Target, the molybdopterin synthase sulfur carrier subunit: MIKVLFFASYRDRLGCDQLEVDAGVATVAALKEELAQRGELWKTILQDRKTLVAVNQVMTKDSASISDGDEVAFFPPVTGG

Starting antibody Fv, with heavy (HC) and light (LC) chains each numbered sequentially: VH: QVQLQESGPGLVKPSETLSLTCTVSGFSKSNREFHWVRQAPGKGLEWLGVIFSRGITQYNTPFTSRLTISVDTSKNQFSLKLSSVTAADTAVYYCARLGGWPGSHWGQGTLVTVSS VL: EIVLTQSPDFQSVTPKEKVTITCRASQSVLNLLHWYQQKPDQSPKLLIKHASTLESGIPSRFSGSGSGTDFTLTINSLEAEDAATYYCQQEISDLLTFGQGTKLEIK

Modelled complex:
């Protein structure tokens, strides 16, 4: 299982702070595609090119590999002020 | 029911480090996202920063060089350290869970006075 | 940084009257705008979430409206206990901001 976390406005907009996904997805990009199927808001957030991602507390990019037991966190973009 | 409680010294000398702890109690299904907010006497609310579970932080721009927020998950505590304080840092400090979902929760606040 | 500008800064009001407070954002915050009430010597309390949804336990005389950049908090029949300072707060940015506050005093 992969643990998925949502922070800040994403948590609030989705009404979801965490969930688990089967470890069949091999990359962050594949995980995003699976989660996008949950609805239009999910698709909007996860397919936004400015969405930030961390795997096991390390900020990374959509091409990153993920495996069983990993924790993947999604954040809204940091605004310049 | 989630409860937050600030603790720490109420008086800090100029140029020293202000250090506060927030203790979280009660069951919560929310992720581990905790904020610090302060309010100078007679002034408005000022957001300082947030810590996400596992140590990722975001700080308000004026505080990026002086502010450290950390978490001890084994004690359900998170902390604030603000270095090089001046009288302008005198305020009531709140720890909080913020946002619309699942709701917000605020500590009672603790006054920290910066004075010689 | 998203600046929230409230209006008015202060208002002296009579019980039973309708009171309107506005909050203008410097850029769109969608509906991620919340309203807080803070009574003297107390912590802020969430009143309205997502621009228009009442938080559980908040009296129905409070309502919120707006989206994007212009938001309104309304108190439809003011009670003496509503004397407080009211803040709007945006959540669309990781750098959260509050409005400067609107203080209501009862005549």
């Amino acid at each position: 299982m992969i643990k998925v976390l949502f922070f800040a406005s994403y948590r609030d907009r989705l009404g979801c702070d965490q969930l688990e996904v089967d470890a069949g997805v091999a990359t962050v990009a594949a995980l995003k595609e699976e989660l996008a199927q949950r609805g239009e808001l999910w698709k909007t957030i996860l397919q936004d090119r400015k969405t930030l991602v961390a795997v096991n507390q390390v900020m990374t990019k959509d091409s990153a590999s993920i495996s069983d037991g990993d924790e993947v966190a999604f954040f809204p973009p940091v605004t310049g002020g | 029911q989630v409860q937050l409680q600030e603790s720490g010294p109420g008086l800090v000398k100029p140029s020293e480090t202000l250090s506060l702890t927030c203790t979280v109690s009660g069951f919560s299904k929310s992720n581990r996202e905790f904020h610090w907010v302060r309010q100078a006497p007679g002034k408005g609310l000022e957001w300082l920063g947030v810590i996400f579970s596992r140590g990722i932080t975001q700080y308000n721009t004026p505080f990026t060089s002086r502010l450290t927020i950390s978490v001890d998950t084994s004690k359900n505590q998170f902390s604030l350290k603000l270095s090089s304080v001046t009288a302008a840092d005198t305020a009531v400090y709140y720890c909080a869970r913020l946002g619309g979902w699942p709701g917000s929760h605020w500590g009672q606040g603790t006054l920290v006075t910066v004075s010689s | 940084e998203i600046v929230l500008t409230q209006s008015p800064d202060f208002q002296s009001v009579t019980p039973k009257e309708k009171v309107t407070i506005t909050c203008r954002a410097s850029q769109s915050v969608l509906n991620l705008l919340h309203w807080y009430q803070q009574k003297p010597d107390q912590s802020p309390k969430l009143l309205i979430k997502h621009a228009s949804t009442l938080e559980s336990g908040i009296p129905s005389r409070f309502s919120g409206s707006g989206s994007g950049t212009d938001f309104t908090l309304t108190i439809n029949s003011l009670e003496a206990e509503d004397a407080a300072t009211y803040y709007c707060q945006q959540e669309i940015s990781d750098l959260l901001t509050f409005g400067q506050g609107t203080k209501l005093e009862i005549k």

All structures and effects on binding were computed predictions, not measurements.

## Candidate 1

The predicted change in binding for HC Arg54Ile with LC Asp94Val was a large increase over the starting design, the initial reference. In CDR-H2, HC Arg54 had formed a salt bridge with target Glu71 but lay near the like charge of Lys3. Isoleucine kept the packing against target Gln57 and added Phe7. In CDR-L3, LC Asp94 had only grazed the target, whereas valine packed against its Pro76 and Val78 and formed a backbone hydrogen bond with Pro77.

Nonpolar side chains probably suited these largely hydrophobic surfaces, although neither mutation was tested alone. Both entered the reference.

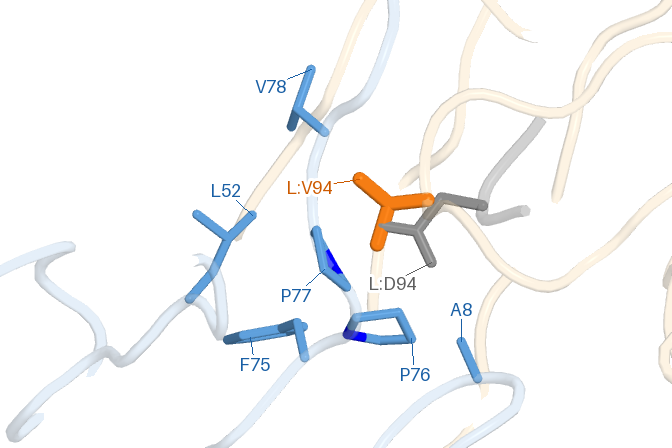
LC Asp94Val beside target Pro76, Pro77 and Val78, with the old side chain gray, the new one orange and target residues blue. Here and below, any dashes link polar atoms that lie close in one sampled model; only those that persist from model to model count as bonds in the text.

## Candidate 2

Carrying HC Phe52Tyr, the binder was expected to attach less firmly than the reference. Either ring at this CDR-H2 position lay against target Phe7 and Phe75, but with tyrosine the pose shifted, and HC Arg32 replaced HC Asn31 against target Leu5 and Phe7. The added hydroxyl may have been hard to accommodate in this aromatic patch. The mutation was not retained.

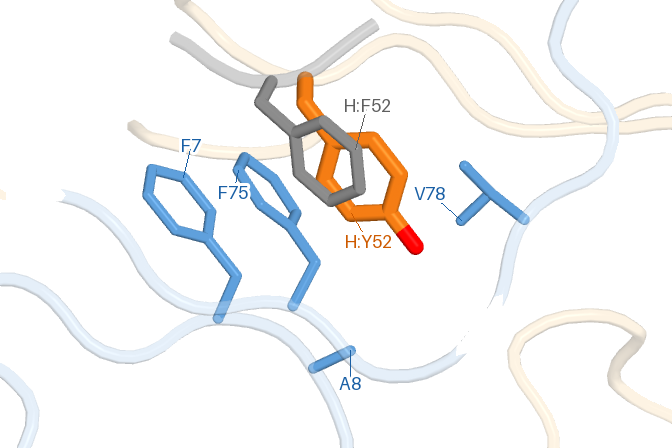
HC Phe52Tyr with target Phe7, Ala8, Phe75 and Val78.

## Candidate 3

Predicted affinity for the variant combining HC Phe52Leu and LC Ser93Ile stayed about the same. HC Leu52 reached target Phe7 but no longer Phe75. In CDR-L3, LC Ile93 gave up serine's hydrogen bonds to the target backbone at Pro77 and Thr79 and rested against Thr79 and Gly80. New contacts elsewhere, including HC Gln58 with target Val78, may have offset the losses. The reference was unchanged.

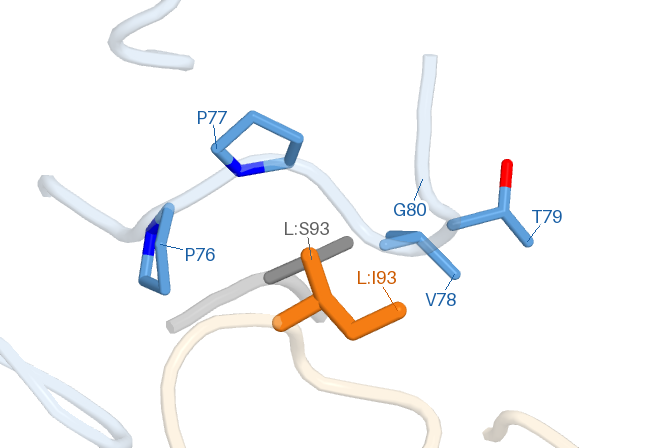
LC Ser93Ile alongside target residues Pro76 to Gly80.

## Candidate 4

For HC Asn31Thr with LC Glu91Arg, the model indicated severely impaired binding. In CDR-H1, HC Asn31 had contacted target Leu5, Phe7, Arg11 and Asp17, while threonine found no lasting partner. In CDR-L3, LC Arg91 replaced a like-charge pairing with target Asp12 by a salt bridge, but approached the positive charge of target Arg11. The pose moved, and LC Ser93 and Val94 lost their hydrogen bonds to target Pro77. Either mutation could have been responsible, and both were discarded.

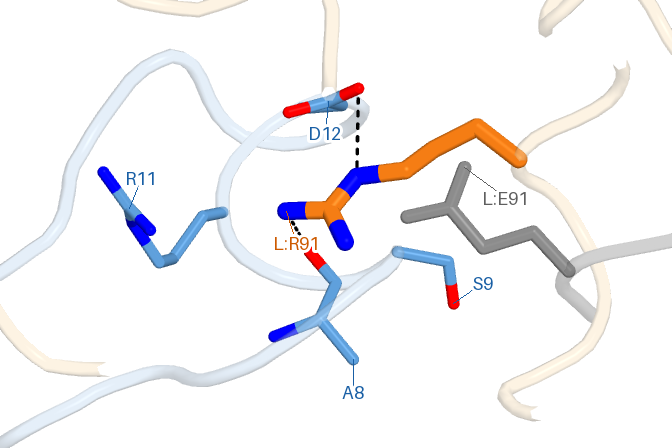
LC Glu91Arg among target Ala8, Ser9, Arg11 and Asp12.

## Candidate 5

The computed effect of HC Glu33Asp with LC Leu30Gln was a decrease in binding. In CDR-H1, HC Asp33 preserved glutamate's salt bridge with target Arg11 and its hydrogen bond to the Ala8 backbone. In CDR-L1, LC Gln30 hydrogen-bonded to target Arg13, which leucine had only brushed. These local contacts did not explain the decline, although HC Asn31 also lost contacts with target Leu5, Phe7 and Asp17. Neither mutation was kept.

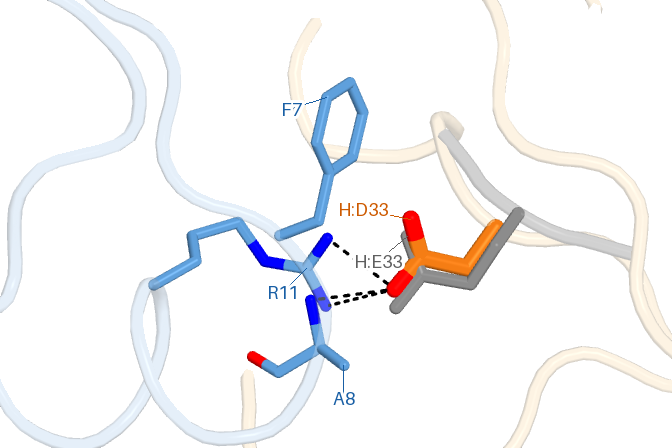
HC Glu33Asp near target Phe7, Ala8 and Arg11.

## Candidate 6

With LC Glu91Asp, the binder was predicted to hold the target more firmly. Aspartate kept the backbone hydrogen bond to target Ser9, no longer packed against it, and remained near Asp12. The shorter side chain may have fitted more easily beside this helix. HC Arg32 gained contacts with target Phe7 and Gln18, while HC Asn31 lost the same ones as in candidate 5, suggesting that they were dispensable. This candidate became the reference.

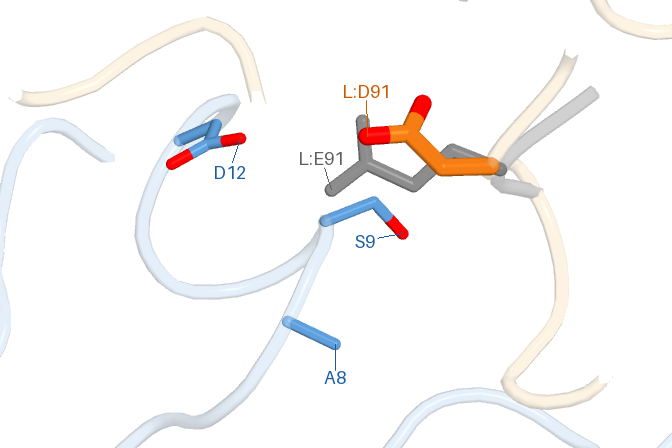
LC Glu91Asp next to target Ala8, Ser9 and Asp12.

## Candidate 7

Predicted affinity for HC Arg32Tyr with LC Ser93Glu was essentially unchanged. In CDR-H1, HC Arg32 had engaged target Leu5, Phe7, Asp17 and Gln18. Tyrosine made only marginal contact, but HC Asn31 returned to target Phe7 and Asp17, possibly compensating. LC Glu93 exchanged serine's hydrogen bond to the target Val78 backbone for bonds to Thr79 and Gly80. The reference stood.

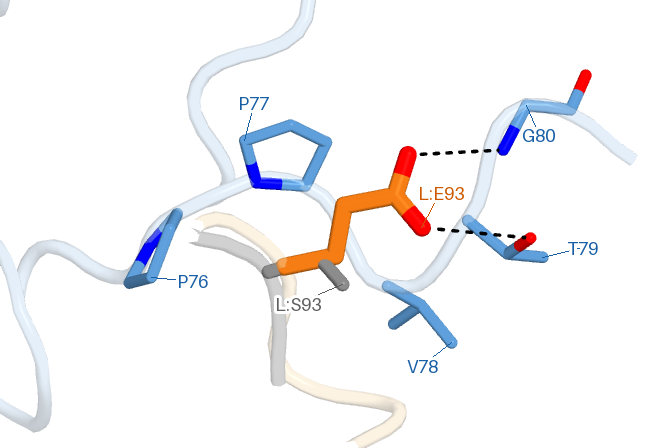
LC Ser93Glu with target residues Pro76 to Gly80.

## Candidate 8

Modelling of LC Ser93Glu alone indicated roughly unaltered binding. Serine had bonded to the target Val78 backbone and lain against Thr79, whereas glutamate packed against both and bonded to the Gly80 backbone. HC Ile56 lost contact with target Phe75. The outcome implied that HC Arg32Tyr had also been nearly neutral in candidate 7. The mutation was not adopted.

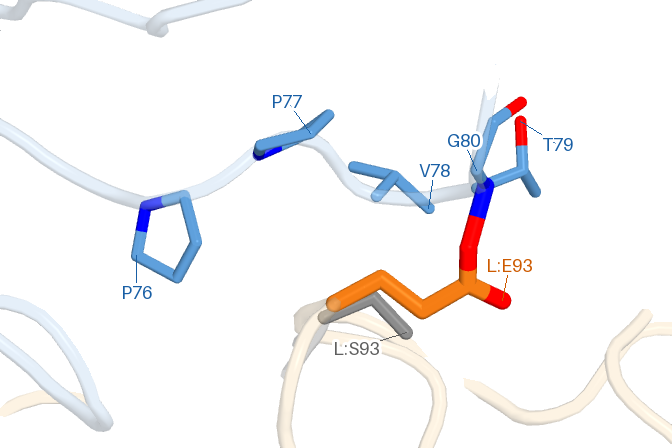
LC Ser93Glu beside target Val78, Thr79 and Gly80.

## Candidate 9

The predicted change for HC Glu33Val with LC Leu95Val was a large decrease in binding. The complex could not be modelled reliably, so no new contacts could be assigned. LC Leu95, in CDR-L3, had scarcely reached target Val78, whereas HC Glu33 had bonded to target Arg11 and the Ala8 backbone. A valine side chain can form neither bond, making loss of the acid the likelier, though unproven, cause. Both mutations were rejected.

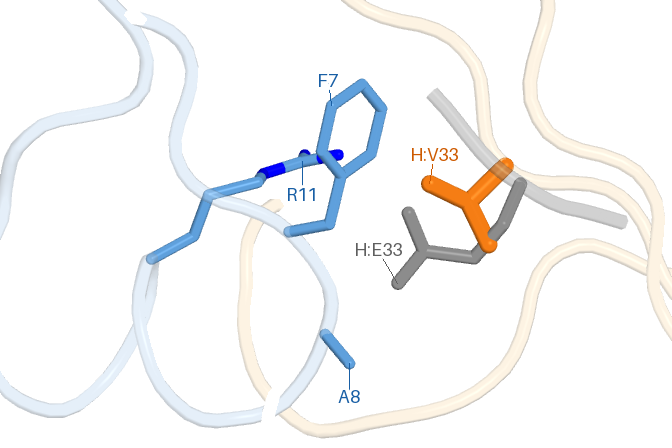
HC Glu33Val with target Phe7, Ala8 and Arg11.

## Candidate 10

Carrying HC Ile54Asp and LC Asp91Asn, the binder was expected to attach far less firmly. In a shifted pose, HC Asp54 left target Phe7 and Gln57 for a salt bridge with Arg38, and LC Asn91 bonded to target Glu40 instead of Ser9. Both new partners lay outside the reference site. A charge may have been poorly tolerated against target Phe7, but the two effects were not separated. The reference was retained.

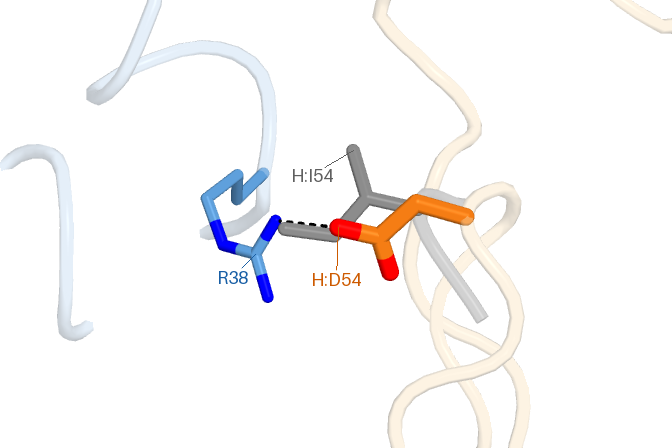
HC Ile54Asp near target Arg38, with the old binder superimposed on the new pose.

## Candidate 11

Predicted affinity for the LC Val94Asn variant fell sharply. Asparagine only skimmed the target loop, losing valine's packing against Pro76 and Val78 and the backbone hydrogen bond with Pro77. The pose changed, separating HC Ile54 from target Phe7 and breaking the bond between LC Asp91 and target Ser9. This single mutation suggested that nonpolar packing at LC position 94 helped to orient the whole binder. Valine was kept.

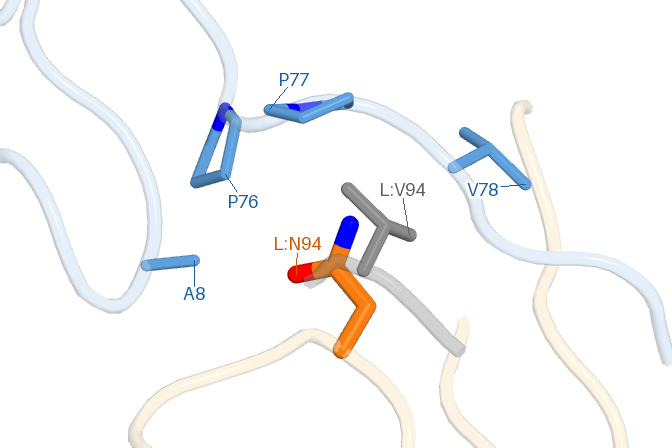
LC Val94Asn with target Ala8, Pro76, Pro77 and Val78.

## Candidate 12

For HC Glu33Asp with HC Trp101Arg, the model indicated improved binding. HC Asp33 maintained the bonds to target Ala8 and Arg11. In CDR-H3, HC Trp101 had covered target Arg11, Asp12 and Gly15 to Asp17, whereas arginine made no persistent contact. Elsewhere, HC Phe52 reached target Ala8 and HC Ile56 reached target Gln57, while LC Val94 lost target Pro76.

The contacts did not readily explain the gain, and HC Glu33Asp had also appeared in the unfavorable candidate 5, so neither mutation could be credited alone. Both were carried into the reference.

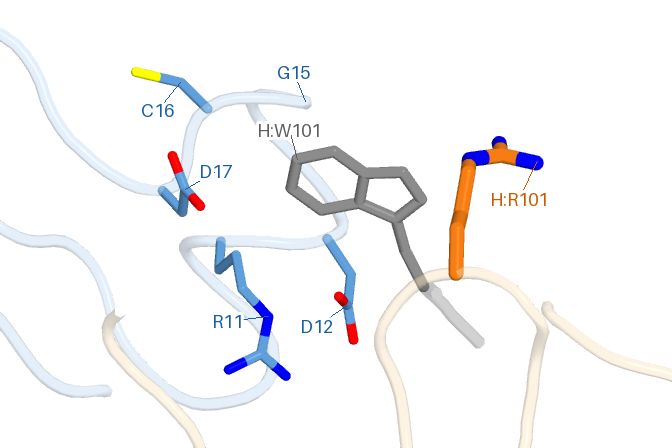
HC Trp101Arg with target Arg11, Asp12, Gly15, Cys16 and Asp17.

## Candidate 13

The computed effect of HC Asp33Glu with LC Val94Ser was a decrease in binding. The restored HC Glu33 kept the bonds to target Ala8 and Arg11. LC Ser94 retained the backbone pairing with target Pro77 and hydrogen-bonded to the Pro76 backbone, but no longer packed against Val78. This was consistent with a preference for a nonpolar residue there, although the HC reversion may have contributed. The reference was unchanged.

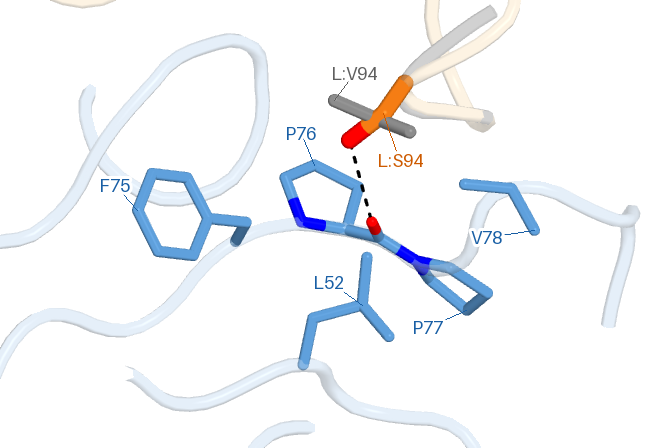
LC Val94Ser near target Leu52 and Phe75 to Val78.

## Candidate 14

With HC Ser30Lys and HC Phe52Met, the binder was predicted to hold the target much less firmly. In CDR-H1, HC Lys30 rested against target Asp17, which serine had hardly reached. HC Met52 still met target Phe7 and Phe75 but lost Ala8, and LC Ser93 lost its bond to target Pro77. Flexible methionine may have filled the patch less well than phenylalanine or leucine, but these modest changes did not account for so large a drop, and lysine could have contributed. Neither mutation was retained.

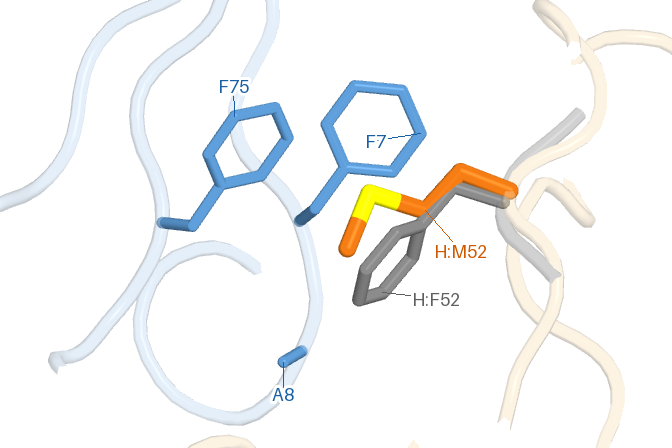
HC Phe52Met among target Phe7, Ala8 and Phe75.

## Candidate 15

Predicted affinity for the LC Gln27Thr variant remained about level. In CDR-L1, glutamine had made only glancing contact with target Gly80, and threonine had no stable partner, as expected of a peripheral position. The mutation was not carried forward.

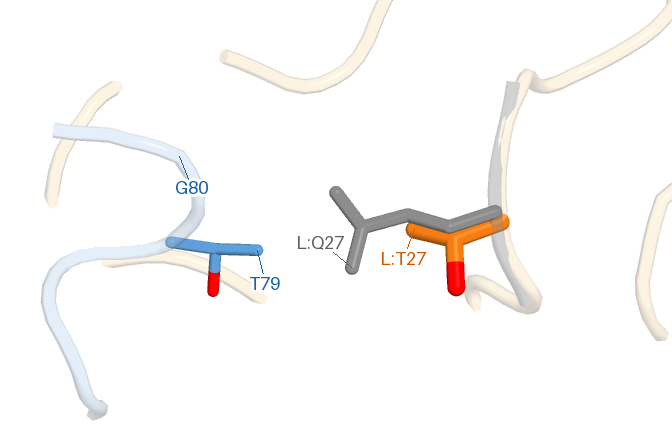
LC Gln27Thr with target Thr79 and Gly80.

## Final design and target preferences

Candidate 12 ranked highest, with predicted binding far better than that of the starting design. It carried HC Glu33Asp, Arg54Ile and Trp101Arg, together with LC Glu91Asp and Asp94Val, and its interface was modelled with confidence.

Final sequence: VH: QVQLQESGPGLVKPSETLSLTCTVSGFSKSNRDFHWVRQAPGKGLEWLGVIFSIGITQYNTPFTSRLTISVDTSKNQFSLKLSSVTAADTAVYYCARLGGRPGSHWGQGTLVTVSS VL: EIVLTQSPDFQSVTPKEKVTITCRASQSVLNLLHWYQQKPDQSPKLLIKHASTLESGIPSRFSGSGSGTDFTLTINSLEAEDAATYYCQQDISVLLTFGQGTKLEIK

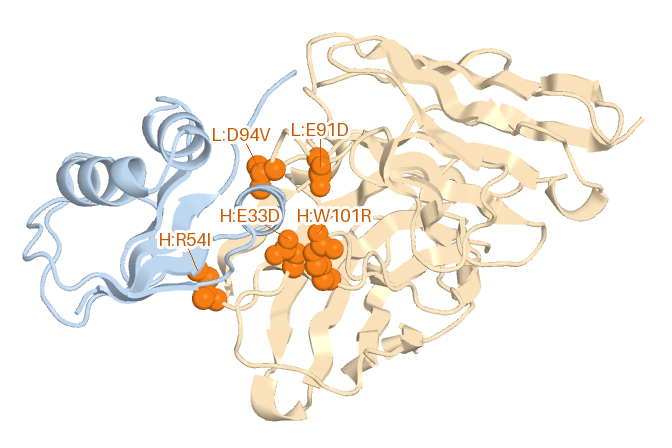
The final complex, with the target pale blue, the binder pale orange and side chains that differ from the start as orange spheres.

The predictions favored a nonpolar CDR-H2 surface, with HC Phe52, Ile54 and Ile56 covering target Phe7, Gln57, Met59 and Phe75. They also favored a small hydrophobic residue at LC position 94, where valine packed against target Val78 and paired with the Pro77 backbone. On the polar side, every reference had an acid at HC position 33 bonded to target Arg11 and Ala8, and aspartate was preferred to glutamate at LC position 91, beside target Ser9.

HC position 32 and LC positions 27 and 93 tolerated the substitutions tried, and HC Trp101 was replaceable despite its broad contact. The predictions argued most directly against tyrosine at HC position 52 and asparagine at LC position 94. On the weaker evidence of paired mutations, they also disfavored other polar residues at LC position 94, loss of the acid at HC position 33 or LC position 91, methionine at HC position 52, and a charge at HC position 54.